Changing the interface of a minibinder for a Gfa-like protein

The target was a Gfa-like protein from Pseudahrensia aquimaris, possibly a single domain of it: MVKTGSCLCGAVKYETRGQLRPVVACHCNQCRKLTGHHMAATASLLKDFAITKDEGLKWYASSDSAKRGFCGNCGAQMFWQHNDAPHISITAGTLDDDRDIGFWGHIFCADKGHYYDIPDDQIQCNEKPADYPALKE

The starting design was a helical minibinder of 75 residues: QSPLDKFVEEVREEYWEAFKAMSPEEFEEEAAFETGRFALFLRRKGFPEAEVRRLKALAEERLLAYYREAQREAQ

Predicted complex (target, then binder):
Amino acid sequence: MVKTGSCLCGAVKYETRGQLRPVVACHCNQCRKLTGHHMAATASLLKDFAITKDEGLKWYASSDSAKRGFCGNCGAQMFWQHNDAPHISITAGTLDDDRDIGFWGHIFCADKGHYYDIPDDQIQCNEKPADYPALKE
Amino acid sequence: QSPLDKFVEEVREEYWEAFKAMSPEEFEEEAAFETGRFALFLRRKGFPEAEVRRLKALAEERLLAYYREAQREAQ
């Protein structure tokens, strides 16, 4: 299955060829600061993923072990990548067609904003849980 | 062995038979995907952006040369 996506202005484009992880919403402090709310992301294995247009692509080293990709032209936050992981997280709103992508739940809710509630029937974890829906190679 | 040489040889080995049958449009799509994957690999290894872009361009040239070679061999 082939999925495509882009930033707002089109200066960064990507393609995925394979399984996508269901969407996870991260409420950690970094995600809140970068997006203004939370970061809802799917993920692809690196072997199935390519950035096919990178003219606008910039990286911000968000920790010693991870970096975040964004478009330097329009500001769209697009990627999160742990240095050693075999996968990359992709902000779900950048997908051109998201109709067959499921939603798993919420993580790092201990840092969640106070101005909204998460429905009781959705998974909500204070941290990253052991049953996190990681992609398998 | 350089990362460029290793990457290009791996793609050649994997795609040789497919290159024989690919239209130019199909080749452009596949080459963009593979060189985009290569560029991301280089970024993860800490290559400066200028080097990533230079090596990506060289990989594109090398893959095109192999595609043309495979097309000639296919009659």

The target site combined hydrophobic strand residues, including Phe49, Ile51 and Trp59, with charged residues such as Glu15, Arg17, Asp54 and Asp84. The binder met it with helices 2 and 3. All structures and binding outcomes here were computed rather than measured. Each round made replacements in the working design, the best binder up to that point, and was judged against it.

Round 1. The replacement p.Glu30Asp shortened a helix 2 side chain that formed a salt bridge with target Arg17. Predicted binding by the variant trailed that of the working design, so Glu30 stayed. The variant could not be placed reliably on the target. Since the charge was unchanged, the extra reach of glutamate probably mattered.

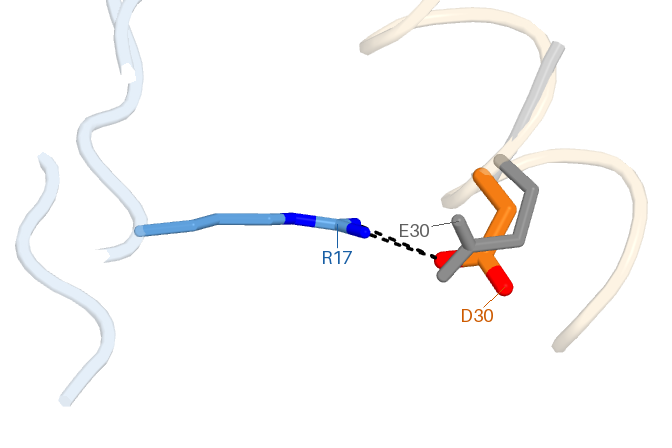
Binder p.Glu30Asp beside target Arg17, with the old side chain in gray, the new one in orange and target residues in blue. These views use one predicted model apiece and draw its polar contacts as dashes; some don't hold up in repeat predictions, and the text doesn't count them.

Round 2. In p.Leu40Phe, an aromatic ring replaced a helix 2 leucine that rested against target Phe49 and Trp59. Its computed effect was to reduce binding, and it was dropped. No dependable bound structure emerged, but the rigid ring may have fitted this hydrophobic patch poorly.

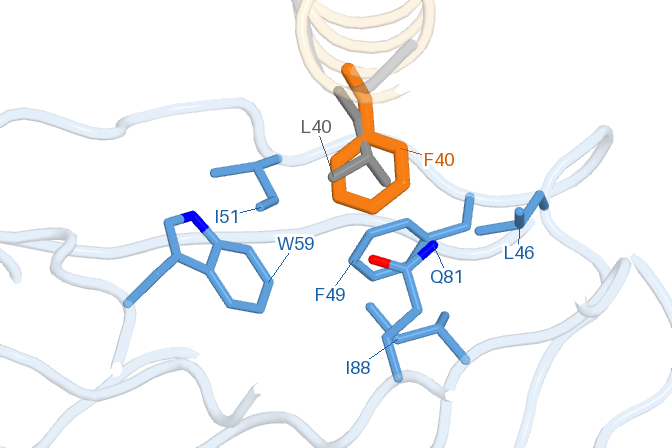
Binder p.Leu40Phe among target Leu46, Phe49, Ile51 and Trp59.

Round 3. The pair p.Arg43Lys + p.Arg44Trp altered neighbors on helix 2. Arg43 had paired with target Asp54, touched Trp59 and made a backbone hydrogen bond with Lys67, while Arg44 had contacted target Leu46, Gln81 and the Ala85 backbone. Introducing both was predicted to lower binding, so neither was kept. The new contacts were uncertain, and the loss could not be assigned to either replacement.

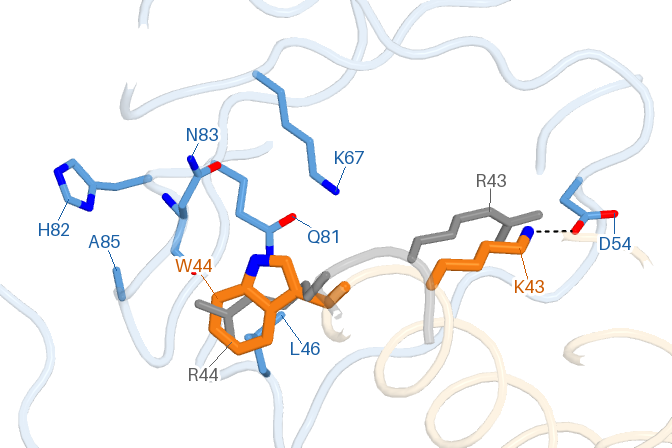
Binder p.Arg43Lys + p.Arg44Trp near target Leu46, Asp54, Lys67 and Gln81.

Round 4. The pair p.Phe33Lys + p.Arg53Lys involved both contacting helices. Phe33 had lain across target Glu15, Arg17, Asp48, Phe49 and Ala50, and Arg53 had held the side chain and backbone of target Asp54. With both applied, modelled binding went down, and they were discarded. No clear binding mode remained. Losing either the ring's packing or arginine's hydrogen bonding could have been responsible.

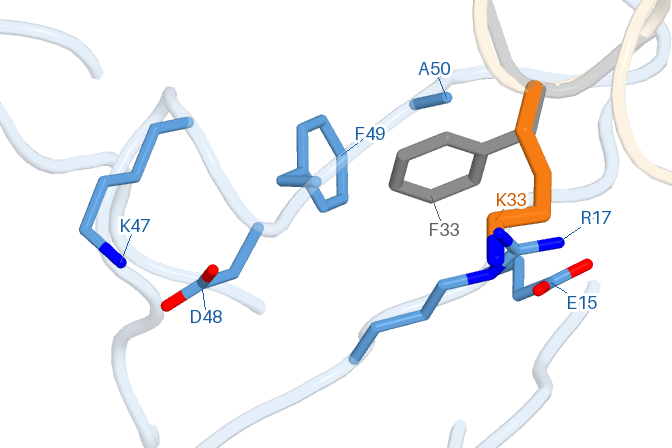
Binder p.Phe33Lys, laid onto the earlier design's pose, near target Glu15, Arg17 and Phe49.

Round 5. With p.Arg44Asn, a short amide replaced the arginine that leaned on target Leu46 and Gln81 and hydrogen-bonded to the Ala85 backbone. The variant was predicted to bind the target better and became the working design. Asn44 formed hydrogen bonds with target Lys67 and Gln81. A compact, neutral polar group plausibly suited the space beside that lysine better than a long, positive one.

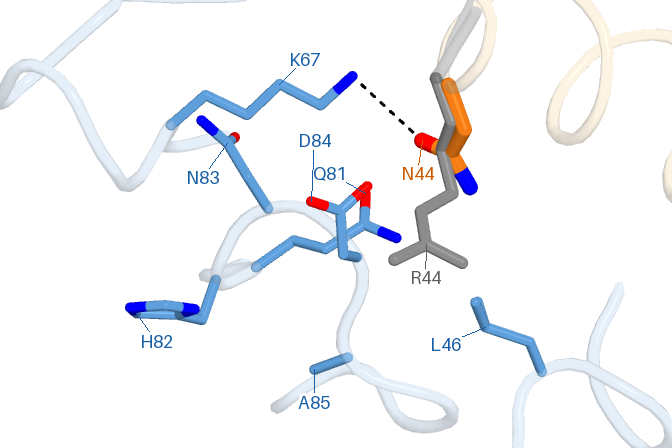
Binder p.Arg44Asn with target Leu46, Lys67, Gln81 and Ala85.

Round 6. The replacement p.Phe33Leu removed the ring that covered target Glu15, Arg17 and Asp48 through Ala50, while keeping the position hydrophobic. Predicted binding fell far behind that of the working design, and Phe33 stayed. The variant's placement was unreliable, which suggested that hydrophobicity alone could not stand in for a broad, flat ring.

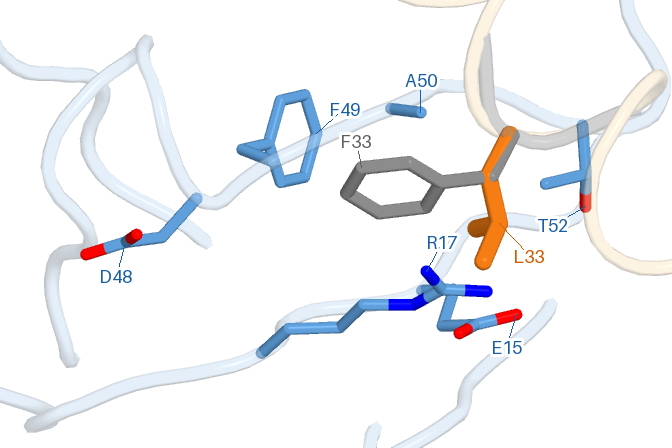
Binder p.Phe33Leu, superimposed on the earlier design's pose, with target Glu15, Arg17 and Ala50.

Round 7. In p.Ala32Ile, a larger, branched side chain replaced a helix 2 alanine that only grazed target Thr52. Its computed effect was to improve binding, and it was carried forward. Ile32 now sat against Thr52, probably filling space that alanine had left empty. Elsewhere, binder Arg43 gained contact with target Leu57, and binder Asn44 lost its hydrogen bond to target Gln81.

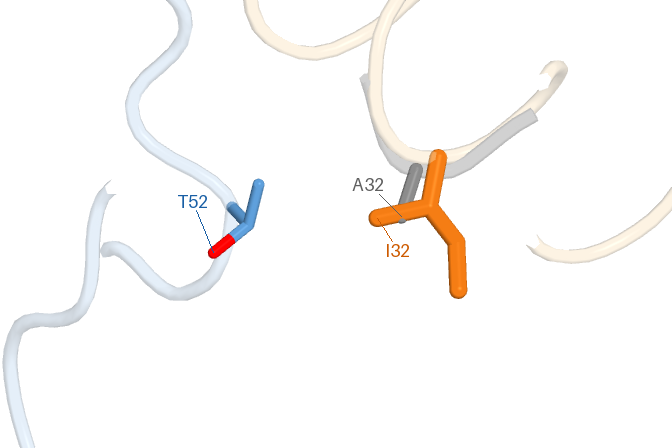
Binder p.Ala32Ile beside target Thr52.

Round 8. The replacement p.Glu29Met removed a charge from helix 2, where glutamate made only glancing contact with target Arg17. Introducing it was predicted to lower binding sharply, so it was dropped. No trustworthy complex emerged, and the slight original contact did not explain so large a loss.

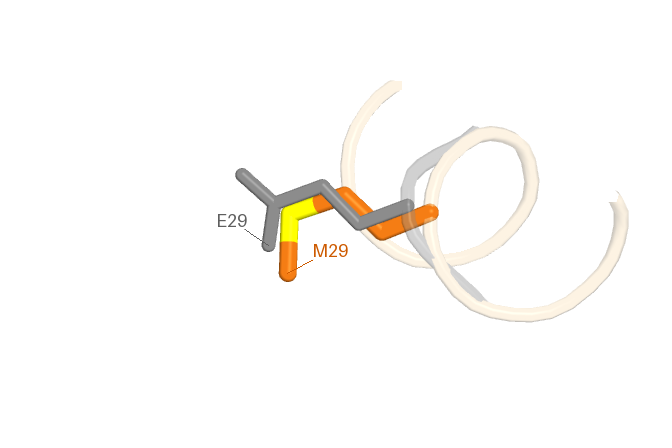
Binder p.Glu29Met, with no target residue close enough to be drawn.

Round 9. The pair p.Arg37Met + p.Arg43Lys changed two helix 2 arginines. Arg37 had lain against target Lys47, while Arg43 had paired with target Asp54 and touched Leu57. With both applied, expected binding went down steeply, and the arginines stayed. The bound arrangement was uncertain. Arginine's flat, hydrogen-bonding tip may have mattered at either position.

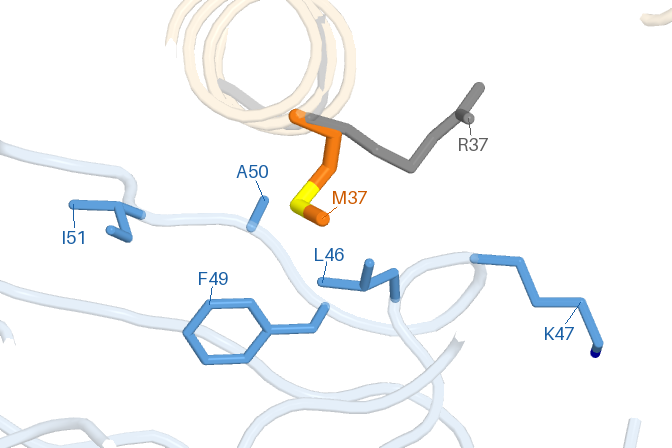
Binder p.Arg37Met, laid onto the earlier design's pose, near target Leu46, Lys47 and Phe49.

Round 10. With p.Leu40Met, a longer, unbranched side chain replaced the leucine against target Phe49 and Trp59. The variant was predicted to bind better and became the working design. Met40 kept those partners and also reached target Leu46 and Ile51, probably because its flexible chain could follow the patch's contours. Binder Arg43 traded target Leu57 for a backbone hydrogen bond with Lys67, while binder Asn44 traded its bond to target Lys67 for contact with Leu46 and Asp84.

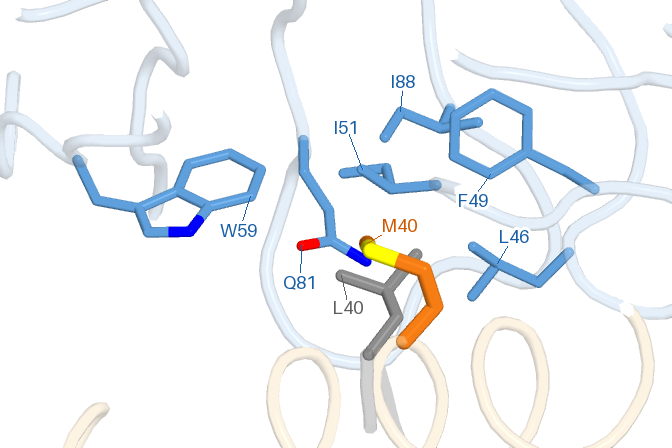
Binder p.Leu40Met among target Leu46, Phe49, Ile51 and Trp59.

Round 11. The replacement p.Phe33Leu returned, now alongside binder Ile32 and Met40, with the original ring still spanning target Glu15, Arg17 and Asp48 through Ala50. Modelled binding trailed that of the working design by a wide margin, so Phe33 remained. Leu33 touched only Glu15, and binder Glu30 and Arg37 lost their respective contacts with target Arg17 and Lys47. The ring apparently helped seat this whole stretch of helix.

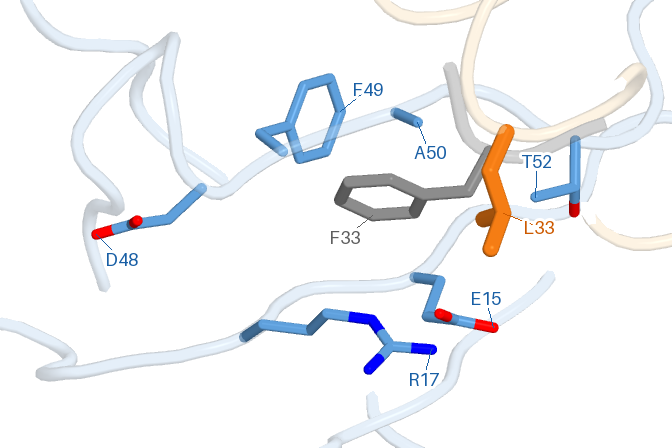
Binder p.Phe33Leu with target Glu15, Arg17, Asp48, Phe49 and Ala50.

Round 12. In p.Met40Phe, a ring replaced the methionine nestled among target Leu46, Phe49, Ile51 and Trp59. Its computed effect was to reduce binding greatly, and Met40 stayed. Phe40 kept those partners and added target Gln81 and Ile88, but binder Arg43 lost target Trp59 and Lys67, and binder Asn44 lost target Leu46. Consistent with round 2, the ring seemed too bulky, gaining contacts at its neighbors' expense.

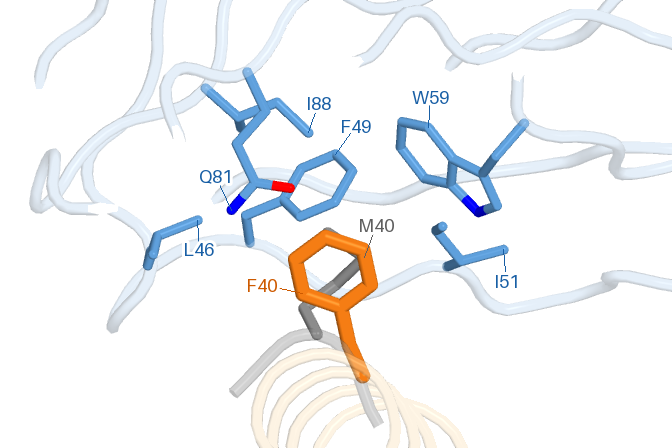
Binder p.Met40Phe among target Phe49, Trp59, Gln81 and Ile88.

Round 13. The replacement p.Arg37Pro put proline within helix 2, where arginine rested on target Lys47. Introducing it was predicted to lower binding severely, and it was discarded. No reliable complex was obtained. Proline lacks the backbone amide hydrogen that a helix uses, so it probably distorted the main binding helix as well as removing a contact.

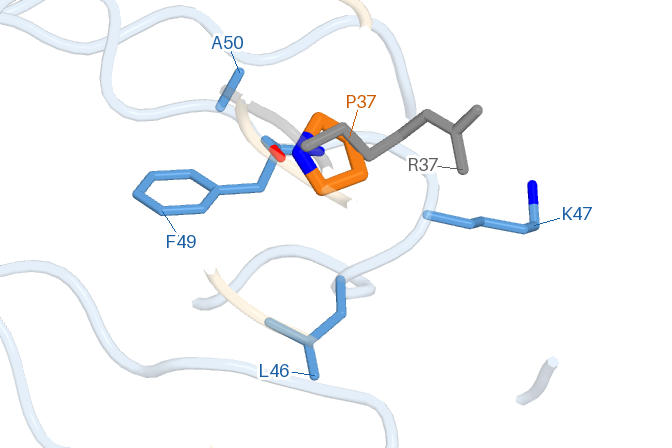
Binder p.Arg37Pro, superimposed on the earlier design's pose, near target Lys47 and Phe49.

Round 14. With p.Arg43Ile, a hydrophobic residue replaced the arginine that paired with target Asp54, touched Trp59 and made a backbone hydrogen bond with Lys67. When it was applied, modelled binding went down, so Arg43 stayed. Ile43 lay against Trp59 and Lys67 and kept the backbone bond, but the salt bridge was gone, and binder Phe33 lost contact with target Asp48 and Phe49. Either loss may have contributed.

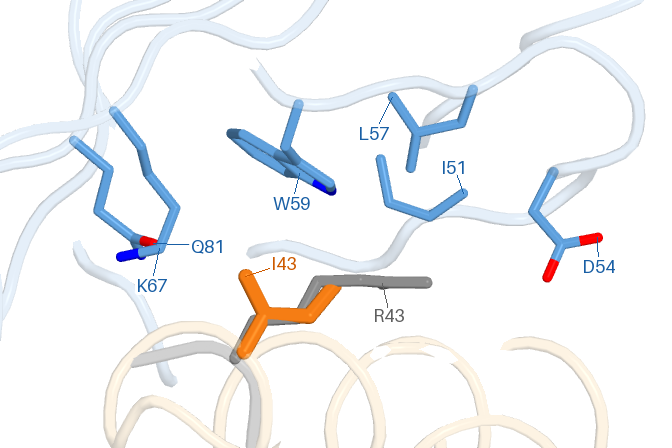
Binder p.Arg43Ile with target Asp54, Trp59 and Lys67.

Round 15. The pair p.Phe33Gln + p.Arg37Asp replaced the ring over target Glu15, Arg17 and Asp48 through Ala50, and the arginine against target Lys47. The variant was predicted to bind far worse and was dropped. Its contacts could not be established. Loss of the ring was a likely cause, given the leucine results, though aspartate also tends to destabilize helices.

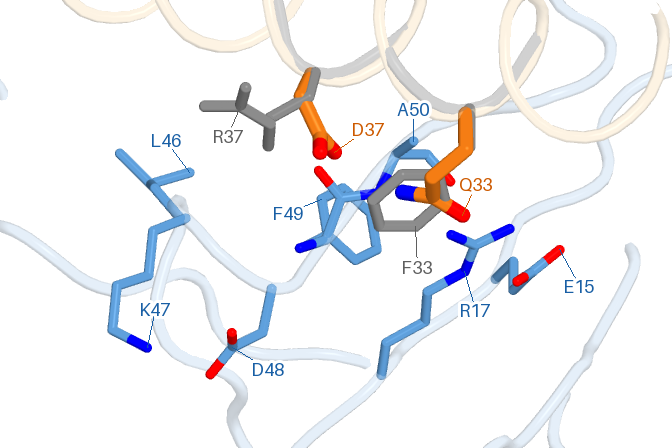
Binder p.Phe33Gln + p.Arg37Asp, laid onto the earlier design's pose, near target Arg17, Lys47 and Asp48.

Round 16. The replacement p.Lys56Leu exchanged a helix 3 lysine, salt-bridged to target Asp54, for an uncharged side chain. Predicted binding fell far short of that of the working design, and Lys56 stayed. The variant had no well-defined position on the target, suggesting that this charge pair helped anchor helix 3.

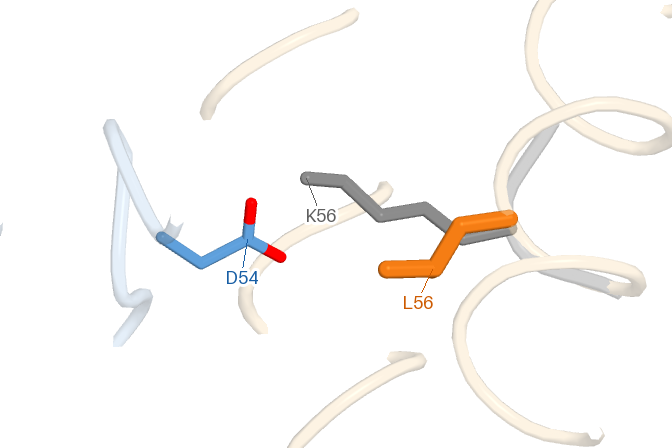
Binder p.Lys56Leu, superimposed on the earlier design's pose, beside target Asp54.

Round 17. In p.Glu49Val, helix 3 gave up a negative charge that lay near the similarly charged target Asp54. The computed effect was a large reduction in binding, so Glu49 remained. Val49 made no consistent target contact. Binder Met40 lost target Ile51, binder Arg43 lost its bond to target Lys67, and binder Asn44 exchanged target Leu46 for Gln81. Any relief of repulsion was apparently outweighed by these shifts along helix 2.

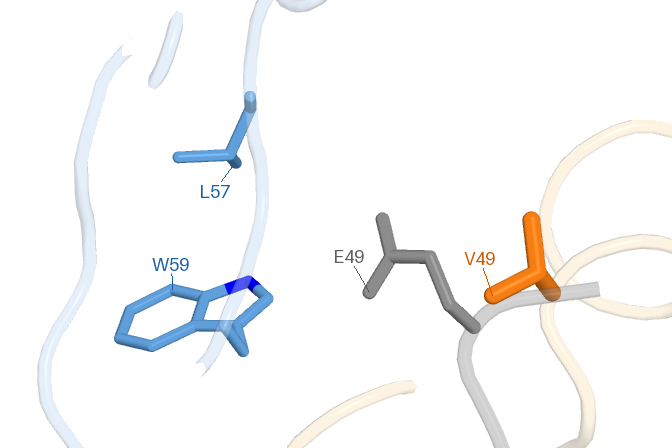
Binder p.Glu49Val near target Leu57 and Trp59.

Round 18. The pair p.Ser23Thr + p.Glu29Arg changed a loop serine with no lasting target contact and the glutamate that skimmed target Arg17. Introducing both was predicted to raise binding, and they were kept. Thr23 still had no steady partner, whereas Arg29 formed a salt bridge with target Glu15 despite lying near the positive Arg17. Binder Asn44 gained a backbone-to-backbone hydrogen bond with target Asp84, while target Asp54 no longer paired with binder Arg43 or lay close to binder Glu49. The new salt bridge was a plausible explanation, but neither replacement was tested alone.

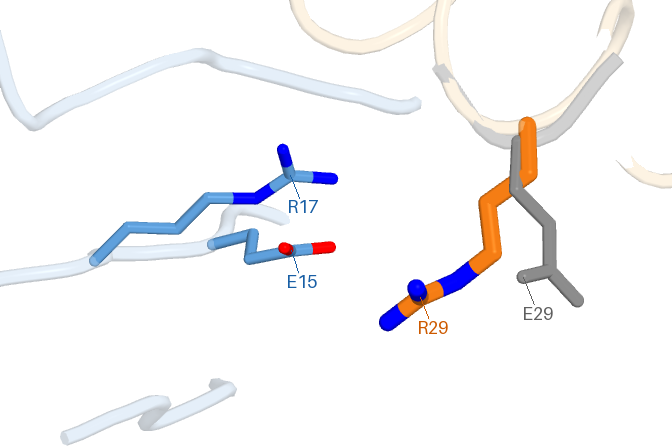
Binder p.Glu29Arg with target Glu15 and Arg17.

The best design overall carried p.Ser23Thr + p.Glu29Arg + p.Ala32Ile + p.Leu40Met + p.Arg44Asn. Its interface was modelled with confidence, and its predicted binding was far better than that of the start.

Its sequence was: QSPLDKFVEEVREEYWEAFKAMTPEEFEREAIFETGRFAMFLRNKGFPEAEVRRLKALAEERLLAYYREAQREAQ

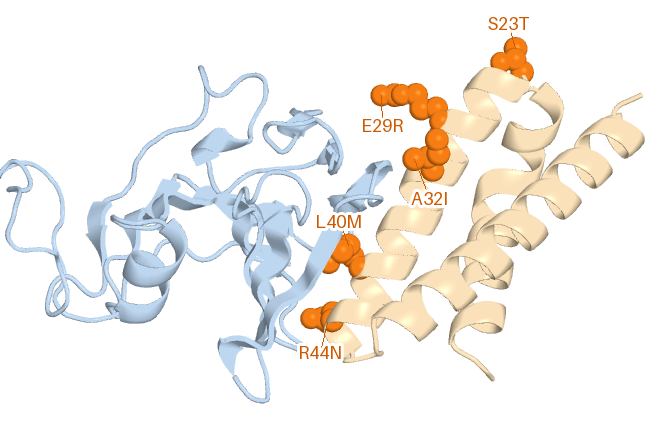
The whole final complex, with the target in pale blue, the binder in pale orange and side chains that differ from the start as orange spheres.

For this target, the predictions favored a binder whose helix 2 presented hydrophobic side chains of particular shapes: aromatic Phe33 across target Glu15, Arg17, Phe49 and Ala50, flexible Met40 among target Leu46, Phe49, Ile51 and Trp59, and branched Ile32 against target Thr52. They also favored compact, polar Asn44 at the target's Asp84 loop, with binder Arg37 and Arg43 retained against target Lys47 and Trp59, respectively.

Complementary charges surrounded this core. Binder Arg29, Glu30 and Lys45 paired with target Glu15, Arg17 and Asp84, respectively, although Lys45 was never varied. On helix 3, binder Arg53 and Lys56 held target Asp54, and binder Glu49 hydrogen-bonded to target Trp59. The predictions argued against removing the ring at binder position 33, adding one at 40, shortening the acid at 30, placing proline at 37, or exchanging the charged residues at 29, 43, 49 and 56 for the hydrophobic ones tried.